Researcher: A tryptophan sits on one strand of this site, with valines and a methionine close by and charged residues around them. The target is the telomere capping protein TEN1 from Leotiomycetes, and the binder is a 72-residue helical miniprotein.

Target: MAGVQNGPIPTRLTLLSNLRNFSPGSKVRFLGCVTKYSTQTAILTLEHNHPPGNLLKAQVDVRLLVSTLKSNETQVGEWVHVMGYIANDQKPNGTTNRNLDVGIQAVVLWCAGPLSLTGYERSLDQRAIDERKNTGTR

Starting binder: DDEDEEEAVREIERLIDDFLRSPPSLNLKKVQMFLRHVDELAQENGVTSEKGVLAVINLIDRLFFLFDQLFQ

The two are predicted to dock like this:
């Protein structure tokens, strides 16, 4: 209740596989591999097979970015970073939706280039460990 | 060489600090172009080790702190 009146909504760095854990309107940053790009709708489909067998796909709306995207940032097989908002694009009916999709409204997108996925995962794990120790007893 | 990579990371840090201190126009095109420039600089200067990549990832977090304040 105290003190937070102009604080920014923090961008949360997360795995693509965890995107459904965020409510619509949350800001997220994640890494994904381009598996499809539709130039007619300006939708990038991103996947990240981690943990193995993850079928969740990010459907990333890049309409705001099309004038600044490079051609390699929409190529199938390319790894890209995305910062954006979880879109309220789901259709919950009276039952749990069978969503294997999460809508993302992209704000920033850039090519990750050749990177070690293992290094990326270790880096995220190390950040979580470091954050726990900074907030713990010491 | 570790010292070359560390110098590149410091140069990237200065670039990000300068951007954050006085962003001339807070629009998506400029942020996008700046992030590509950071990535290009890291590649040109051989920031490829896991330690170096992590350092750049953490520096980019500071850019998103500014962006979070200005683009709600």
């Amino acid at each position: 209740m105290a003190g937070v009146q102009n604080g920014p909504i923090p961008t949360r760095l997360t795995l693509l596989s965890n995107l459904r854990n965020f409510s619509p309107g949350s800001k997220v940053r994640f890494l994904g591999c381009v598996t499809k790009y539709s130039t007619q709708t300006a939708i990038l489909t991103l996947e990240h097979n981690h943990p193995p067998g993850n079928l969740l796909k990010a459907q990333v709306d890049v309409r705001l970015l099309v004038s600044t995207l490079k051609s390699n940032e929409t190529q199938v097989g390319e790894w890209v970073h995305v910062m954006g908002y979880i879109a309220n694009d789901q259709k919950p009916n009276g039952t749990t939706n069978r969503n294997l999709d999460v809508g993302i409204q992209a704000v920033v997108l850039w090519c990750a280039g050749p990177l070690s996925l293992t290094g990326y995962e270790r880096s995220l794990d190390q950040r979580a460990i470091d954050e726990r120790k900074n907030t713990g007893t010491r | 060489d570790d010292e070359d990579e560390e110098e590149a990371v410091r140069e990237i840090e200065r670039l990000i600090d300068d951007f954050l201190r006085s962003p001339p126009s807070l629009n998506l095109k400029k942020v996008q172009m700046f992030l590509r420039h950071v990535d290009e600089l890291a590649q040109e200067n051989g920031v490829t080790s896991e330690k170096g990549v992590l350092a750049v990832i953490n520096l980019i977090d500071r850019l998103f702190f500014l962006f979070d304040q200005l683009f709600q």

How do they fit together?

Modeller: The binder's second helix lies along target residues V107 to W110, the last being that tryptophan. Its third helix runs from the target helix bearing Y120 and R127, across R29 and M83, to the loop around T11. All structures and outcomes here are predictions, with no measured affinities behind them. The best design so far, initially the starting binder, is the template for each candidate.

Researcher: What does K29A/Q43L/N58Y do to the binder?

Modeller: It scores below the template. Binder K29 originally rests against target T68, Q43 grazes G113 and P114, and N58 hydrogen-bonds to R127. The candidate has no reliable pose, so its new contacts are unknown.

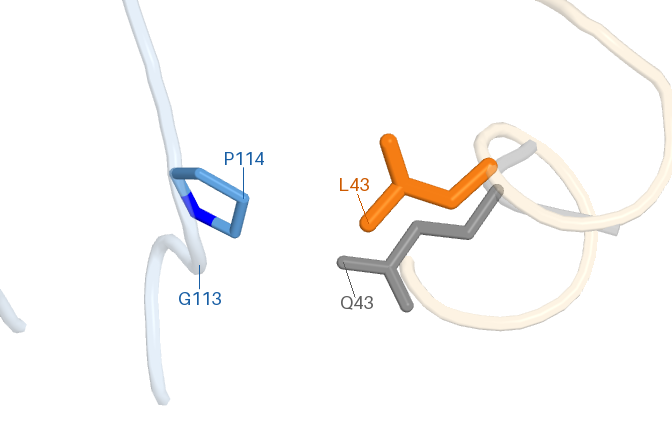
Q43L near target G113 and P114, overlaid on the earlier pose, with the old side chain gray, the new one orange and target residues blue. Here and below, any dashes link polar atoms that lie close in one sampled model; the description keeps to bonds found in a majority of the models.

Researcher: And R36K/I57F/D68S?

Modeller: Far below, again without a trustworthy pose. In the template, binder R36 forms a salt bridge with target E73, I57 leans on Y120, and D68 bonds to both T11 and K27. Two polar networks and a hydrophobic contact are altered together, so the cause is unresolved.

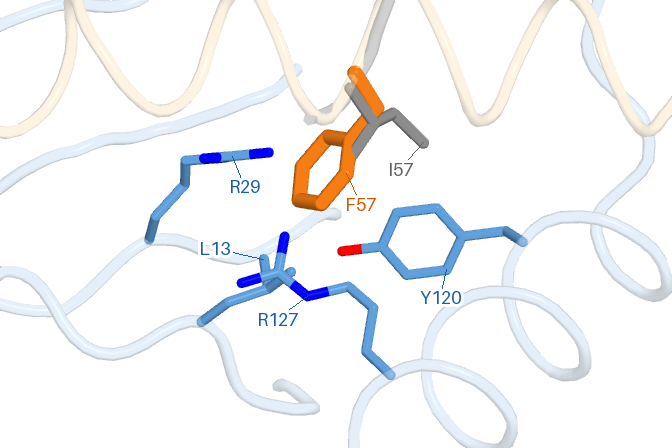
I57F overlaid on the earlier pose, with target L13, R29, Y120 and R127.

Researcher: What about L54S, in the third helix?

Modeller: That scores far above the template and replaces it. The leucine only presses against target S123, whereas serine hydrogen-bonds to it. A small hydroxyl group probably suits this polar neighbour better than a bulky hydrocarbon does.

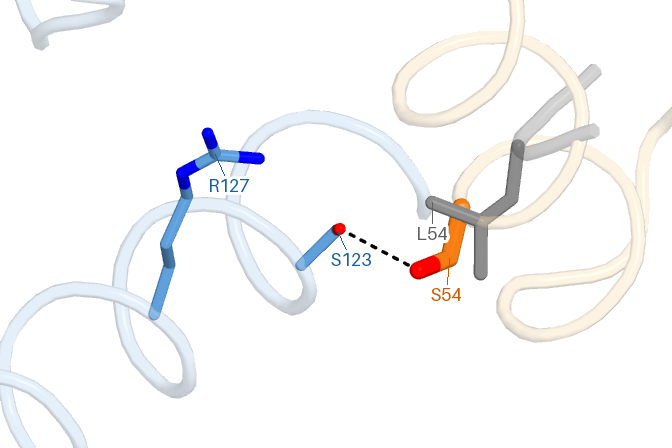
L54S beside target S123 and R127.

Researcher: How does R36Y/I57L/Q72R fare?

Modeller: It falls far below the template. Tyrosine at binder position 36 touches target C111 but gives up the E73 salt bridge and the bond to T68's backbone. L57 keeps target Y120 and adds L13, while R72 lets go of P8. Binder L28 and Q32 also lose contacts, suggesting a less well seated second helix.

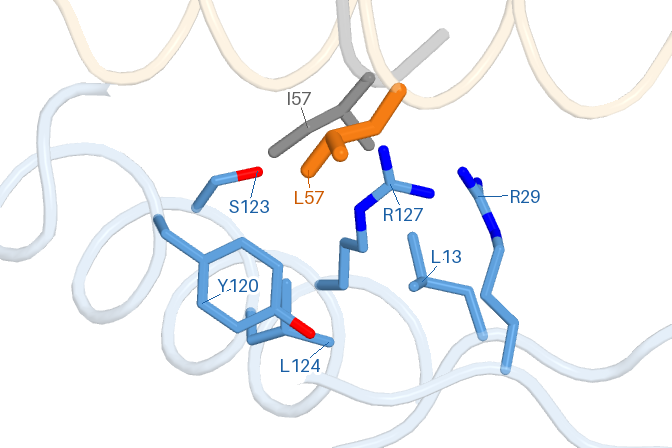
I57L among target L13, R29, Y120, S123, L124 and R127.

Researcher: What happens with L35F, facing the tryptophan?

Modeller: The candidate scores far below. Binder L35 sits against target W110, and phenylalanine keeps that contact while also reaching V108. The contacts don't explain the drop, though the rigid ring may be too large for the space.

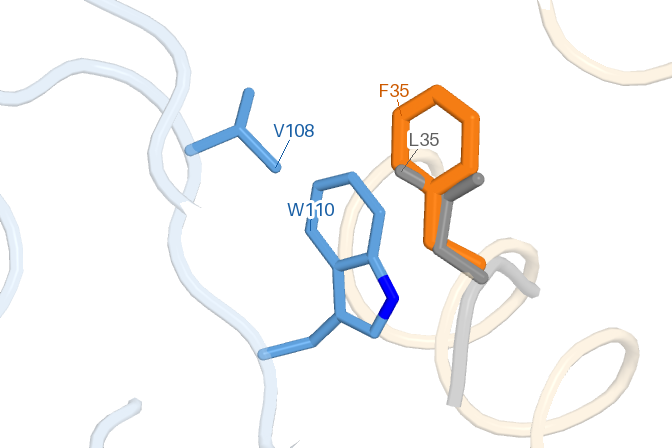
L35F with target V108 and W110.

Researcher: Take D61A/F64W/D68H.

Modeller: Far below the template, with no dependable pose. Binder D61 normally pairs with target R29 and R127, F64 nestles among R29, M83 and W110, and D68 pairs with K27. Removing two acids from a basic surface is plausibly costly, but the larger ring could contribute too.

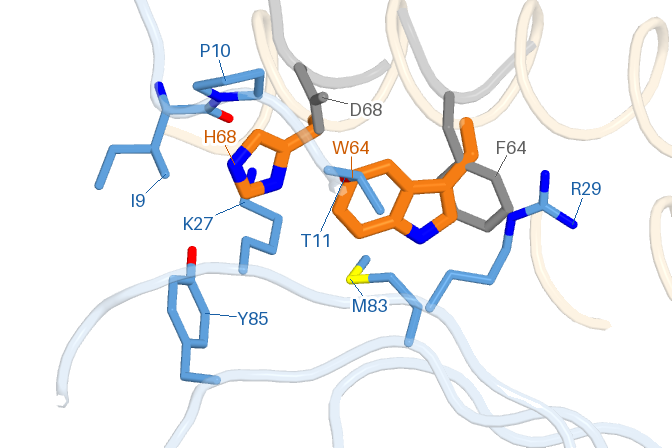
F64W and D68H overlaid on the earlier pose, near target T11, K27, R29 and M83.

Researcher: And T48N/E50Y/D68I?

Modeller: This also lands far below. Binder N48 preserves the backbone bond to target S116, and Y50 extends from R122 to S123 and Q126. I68 touches target M83 but cannot reproduce the aspartate's bonds to T11 and K27, and binder R36 loses its bond to target T68. The lost polar contacts may outweigh the added packing.

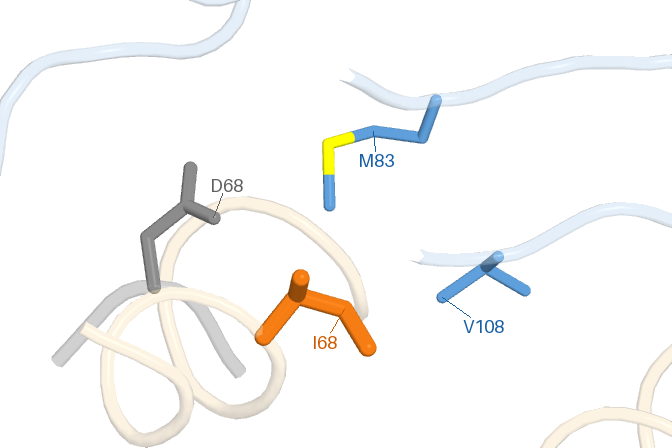
D68I near target M83 and V108, with the old binder laid onto the new pose.

Researcher: Where does D39E/D61E/Q69I come out?

Modeller: Below the template. Binder E39 retains the hydrogen bond to target W110 and adds one to H81, while position 69 only brushes P8 either way. E61 keeps the salt bridge to target R127 but loses R29. Aspartate's shorter reach may suit the gap between those arginines, though that mutation isn't isolated.

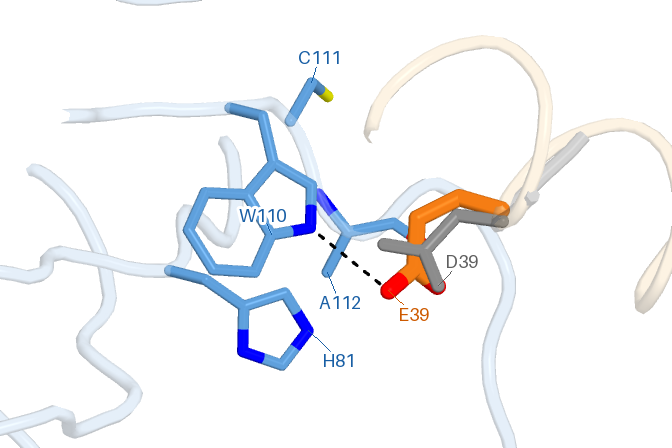
D39E with target H81, W110, C111 and A112.

Researcher: What about R36K by itself?

Modeller: It scores below the template. Binder R36 bonds to target T68's backbone and to E73, while lying against the like-charged K70. Lysine loses all of this and only skims W110 and C111. Its charge is the same, so arginine's broad guanidinium group, able to bond in several directions, is probably what matters.

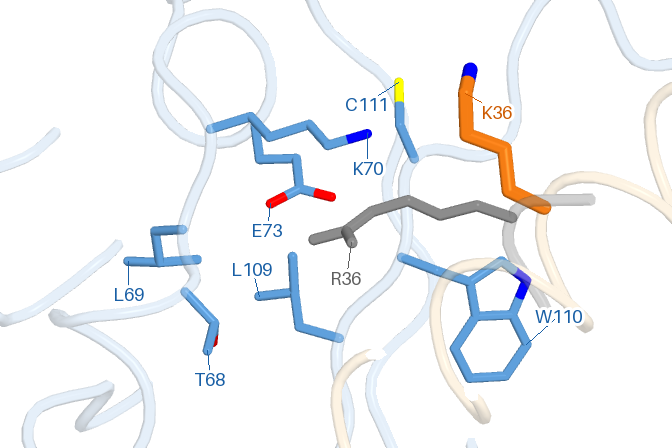
R36K near target T68, K70, E73, W110 and C111.

Researcher: And P24S/M33D/D39N?

Modeller: This one scores above the template and is carried forward. Binder N39 trades the aspartate's bond with target W110 for one to C111's backbone, and it also contacts A112. An amide can donate a hydrogen bond to a backbone carbonyl, which a carboxylate cannot. Positions 24 and 33 have no lasting target contact before or after, but could act through the fold, so the credit stays shared.

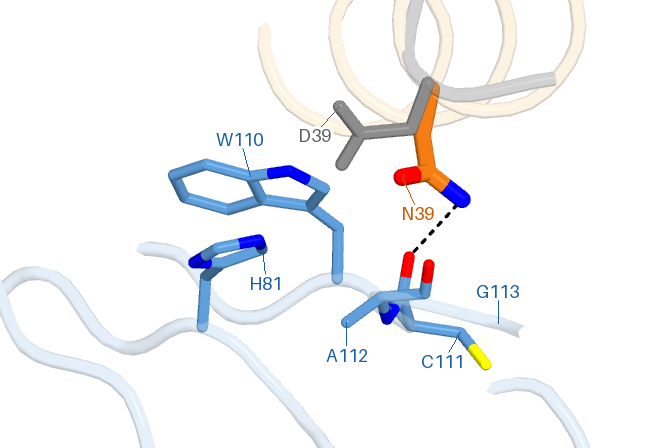
D39N with target H81, W110, C111, A112 and G113.

Researcher: How about V53W/N58W/Q69M?

Modeller: It ends up far below. Binder position 53 shifts from target Y120 to L115, W58 merely grazes R127 where asparagine hydrogen-bonds, and M69 stays marginal at P8. Binder contacts with target A112 and S116 vanish too, hinting that the large rings push the helices out of place.

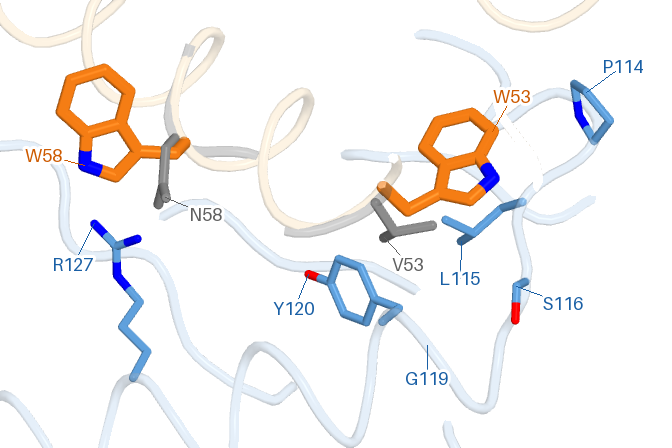
V53W and N58W near target L115, S116, Y120 and R127.

Researcher: What does N39D/Q43L/Q69R give?

Modeller: The candidate sits far below the template. Binder D39 returns to target W110, abandoning C111 and A112. L43 still lies against P114, and R69 hardly reaches P8. Binder L28 and T48 also lose their contacts. This fits a preference for asparagine at 39 without proving it.

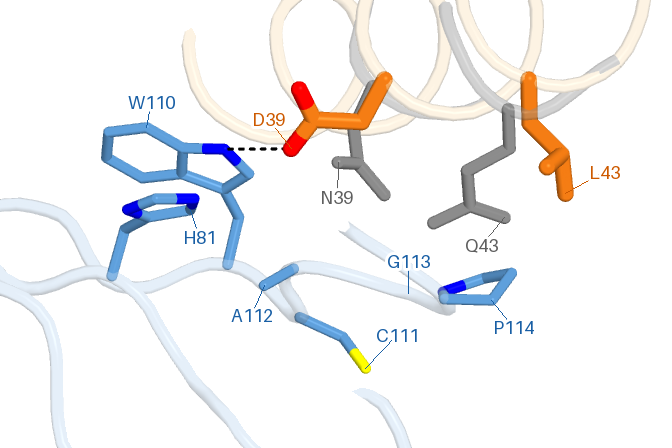
N39D and Q43L near target W110, C111, A112 and P114.

Researcher: What is R36K like on the present template?

Modeller: Here it scores far below. Binder K36 again loses target T68, K70 and E73, leaving only a faint touch on W110. The predictions thus prefer arginine in both backgrounds.

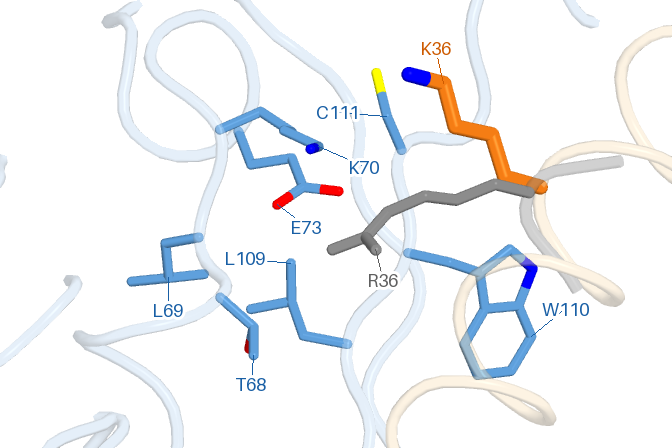
R36K with target T68, K70, E73 and W110.

Researcher: And Q32R/V53L/I60H?

Modeller: Far below the template. Binder Q32 hydrogen-bonds to target T68 and L109's backbone while lying against V108 and L109, but arginine only rests on T68. L53 keeps Y120 and adds L15's-worth of reach to L115, while H60 loosens the contact with target R29. Losing the glutamine's bonds is a plausible cause, though any of the mutations could contribute.

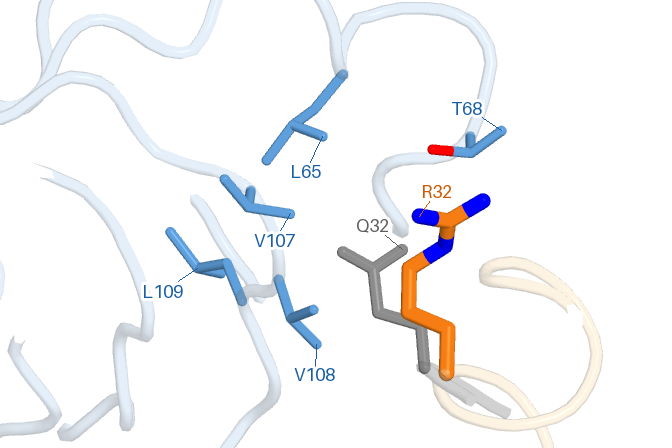
Q32R near target L65, T68, V107, V108 and L109.

Researcher: What about F64R?

Modeller: That drops far below. The binder's phenylalanine fills the space among target R29, M83 and W110, whereas arginine leaves all three for T11. Binder F71 picks up target V107, evidently without compensating. A positive side chain is probably ill suited to a largely hydrophobic patch bordered by another arginine.

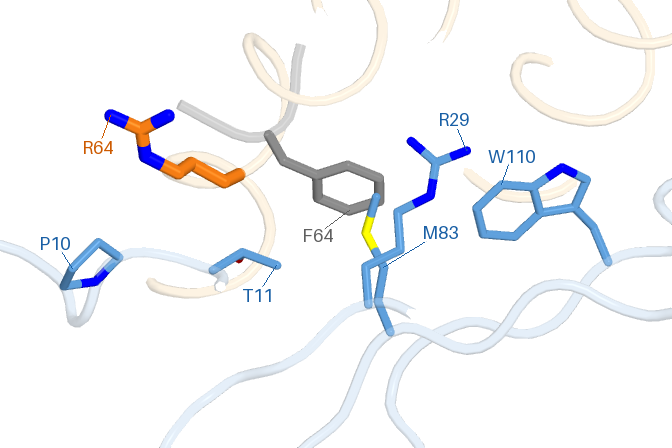
F64R with target P10, T11, R29, M83 and W110.

Researcher: How does I16V/L28P/T48S compare?

Modeller: It scores above the template and takes its place. Binder P28 contacts target V107 as leucine does, S48 keeps the backbone bond to S116, and position 16 stays clear of the target. Elsewhere, binder R36 gains target W110 and F71 gains V107, while E50 loses a salt bridge with R122. Proline near a helix's start can steady the backbone, but the contacts don't identify which mutation helps.

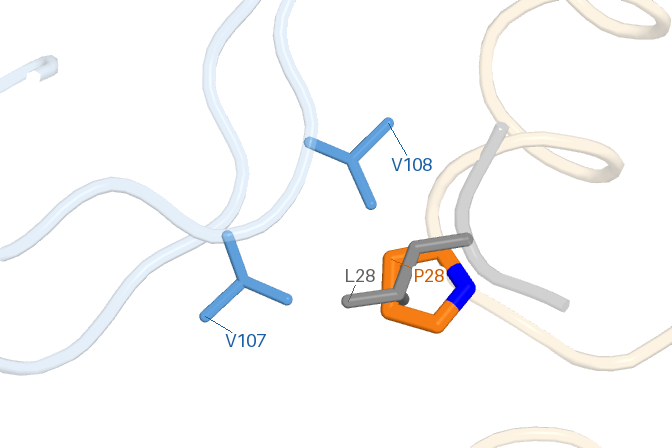
L28P beside target V107 and V108.

Researcher: And Q32E/R36Y/F67Y?

Modeller: The result is far below the template. Binder E32 loses glutamine's hydrogen bonds and brings a negative charge near target E73. Y36 hydrogen-bonds to E73 and C111's backbone but forfeits the salt bridge and the T68 bond, while Y67 stays on M83. Adding an acid and removing a base beside E73 is likely unfavorable.

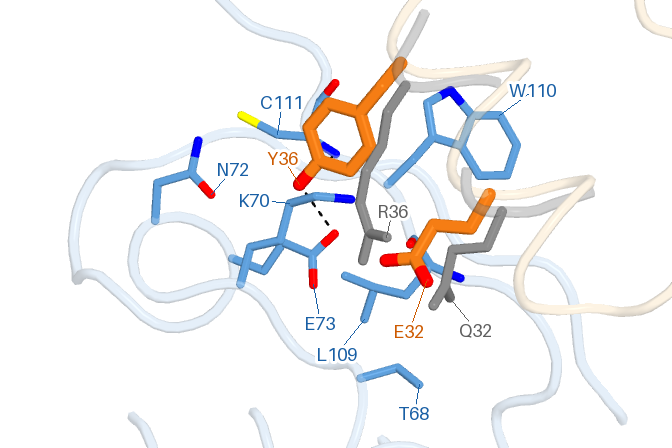
R36Y and Q32E near target T68, K70, E73, L109, W110 and C111.

Researcher: What does I60V do?

Modeller: It scores about level with the template, which stays. Both side chains rest against target R29, so isoleucine's extra carbon seems dispensable. Binder R36 loses its touch on target W110 at no apparent cost.

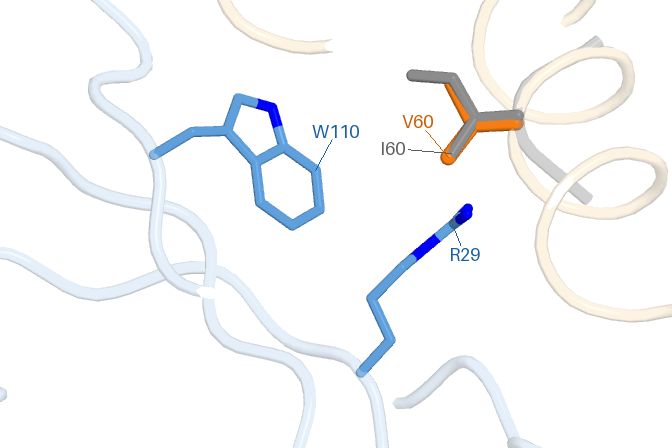
I60V with target R29 and W110.

Researcher: Which design is best overall?

Modeller: The one carrying I16V/P24S/L28P/M33D/D39N/T48S/L54S, which scores far above the start and has a confidently predicted interface.

Its sequence: DDEDEEEAVREIERLVDDFLRSPSSLNPKKVQDFLRHVNELAQENGVSSEKGVSAVINLIDRLFFLFDQLFQ

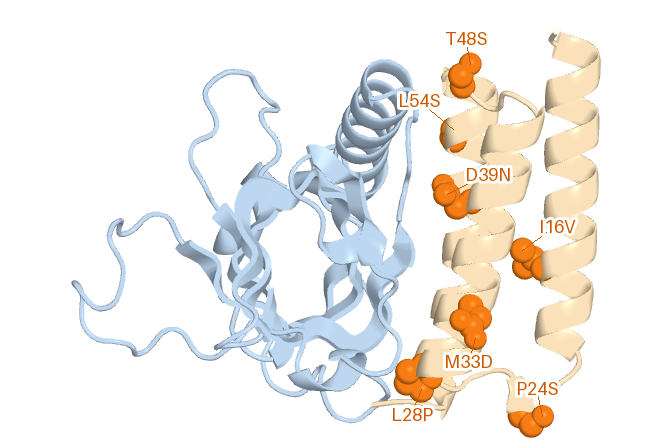
The final complex, with the target pale blue, the binder pale orange and the side chains that differ from the start as orange spheres.

Researcher: So what does this target want from a binder?

Modeller: The predictions favor a fitted hydrophobic centre with polar anchors around it. Single mutations give the clearest evidence: leucine at binder position 35 against target W110, phenylalanine at 64 among R29, M83 and W110, arginine at 36 for E73 and T68, and serine at 54 near S123. Either isoleucine or valine serves at 60.

Combined mutations suggest, less firmly, glutamine at binder position 32 and asparagine at 39 for the target's backbone, and aspartates at 61 and 68 for its basic residues. The best design also keeps V53 and I57 on target Y120, and N58 bonded to R127.

The predictions disfavor a ring at binder position 35, a positive charge at 64 and lysine at 36. Large aromatics at 53 and 58 and an acid at 32 are also suspect, as is any mutation that buys extra packing at the price of a polar anchor.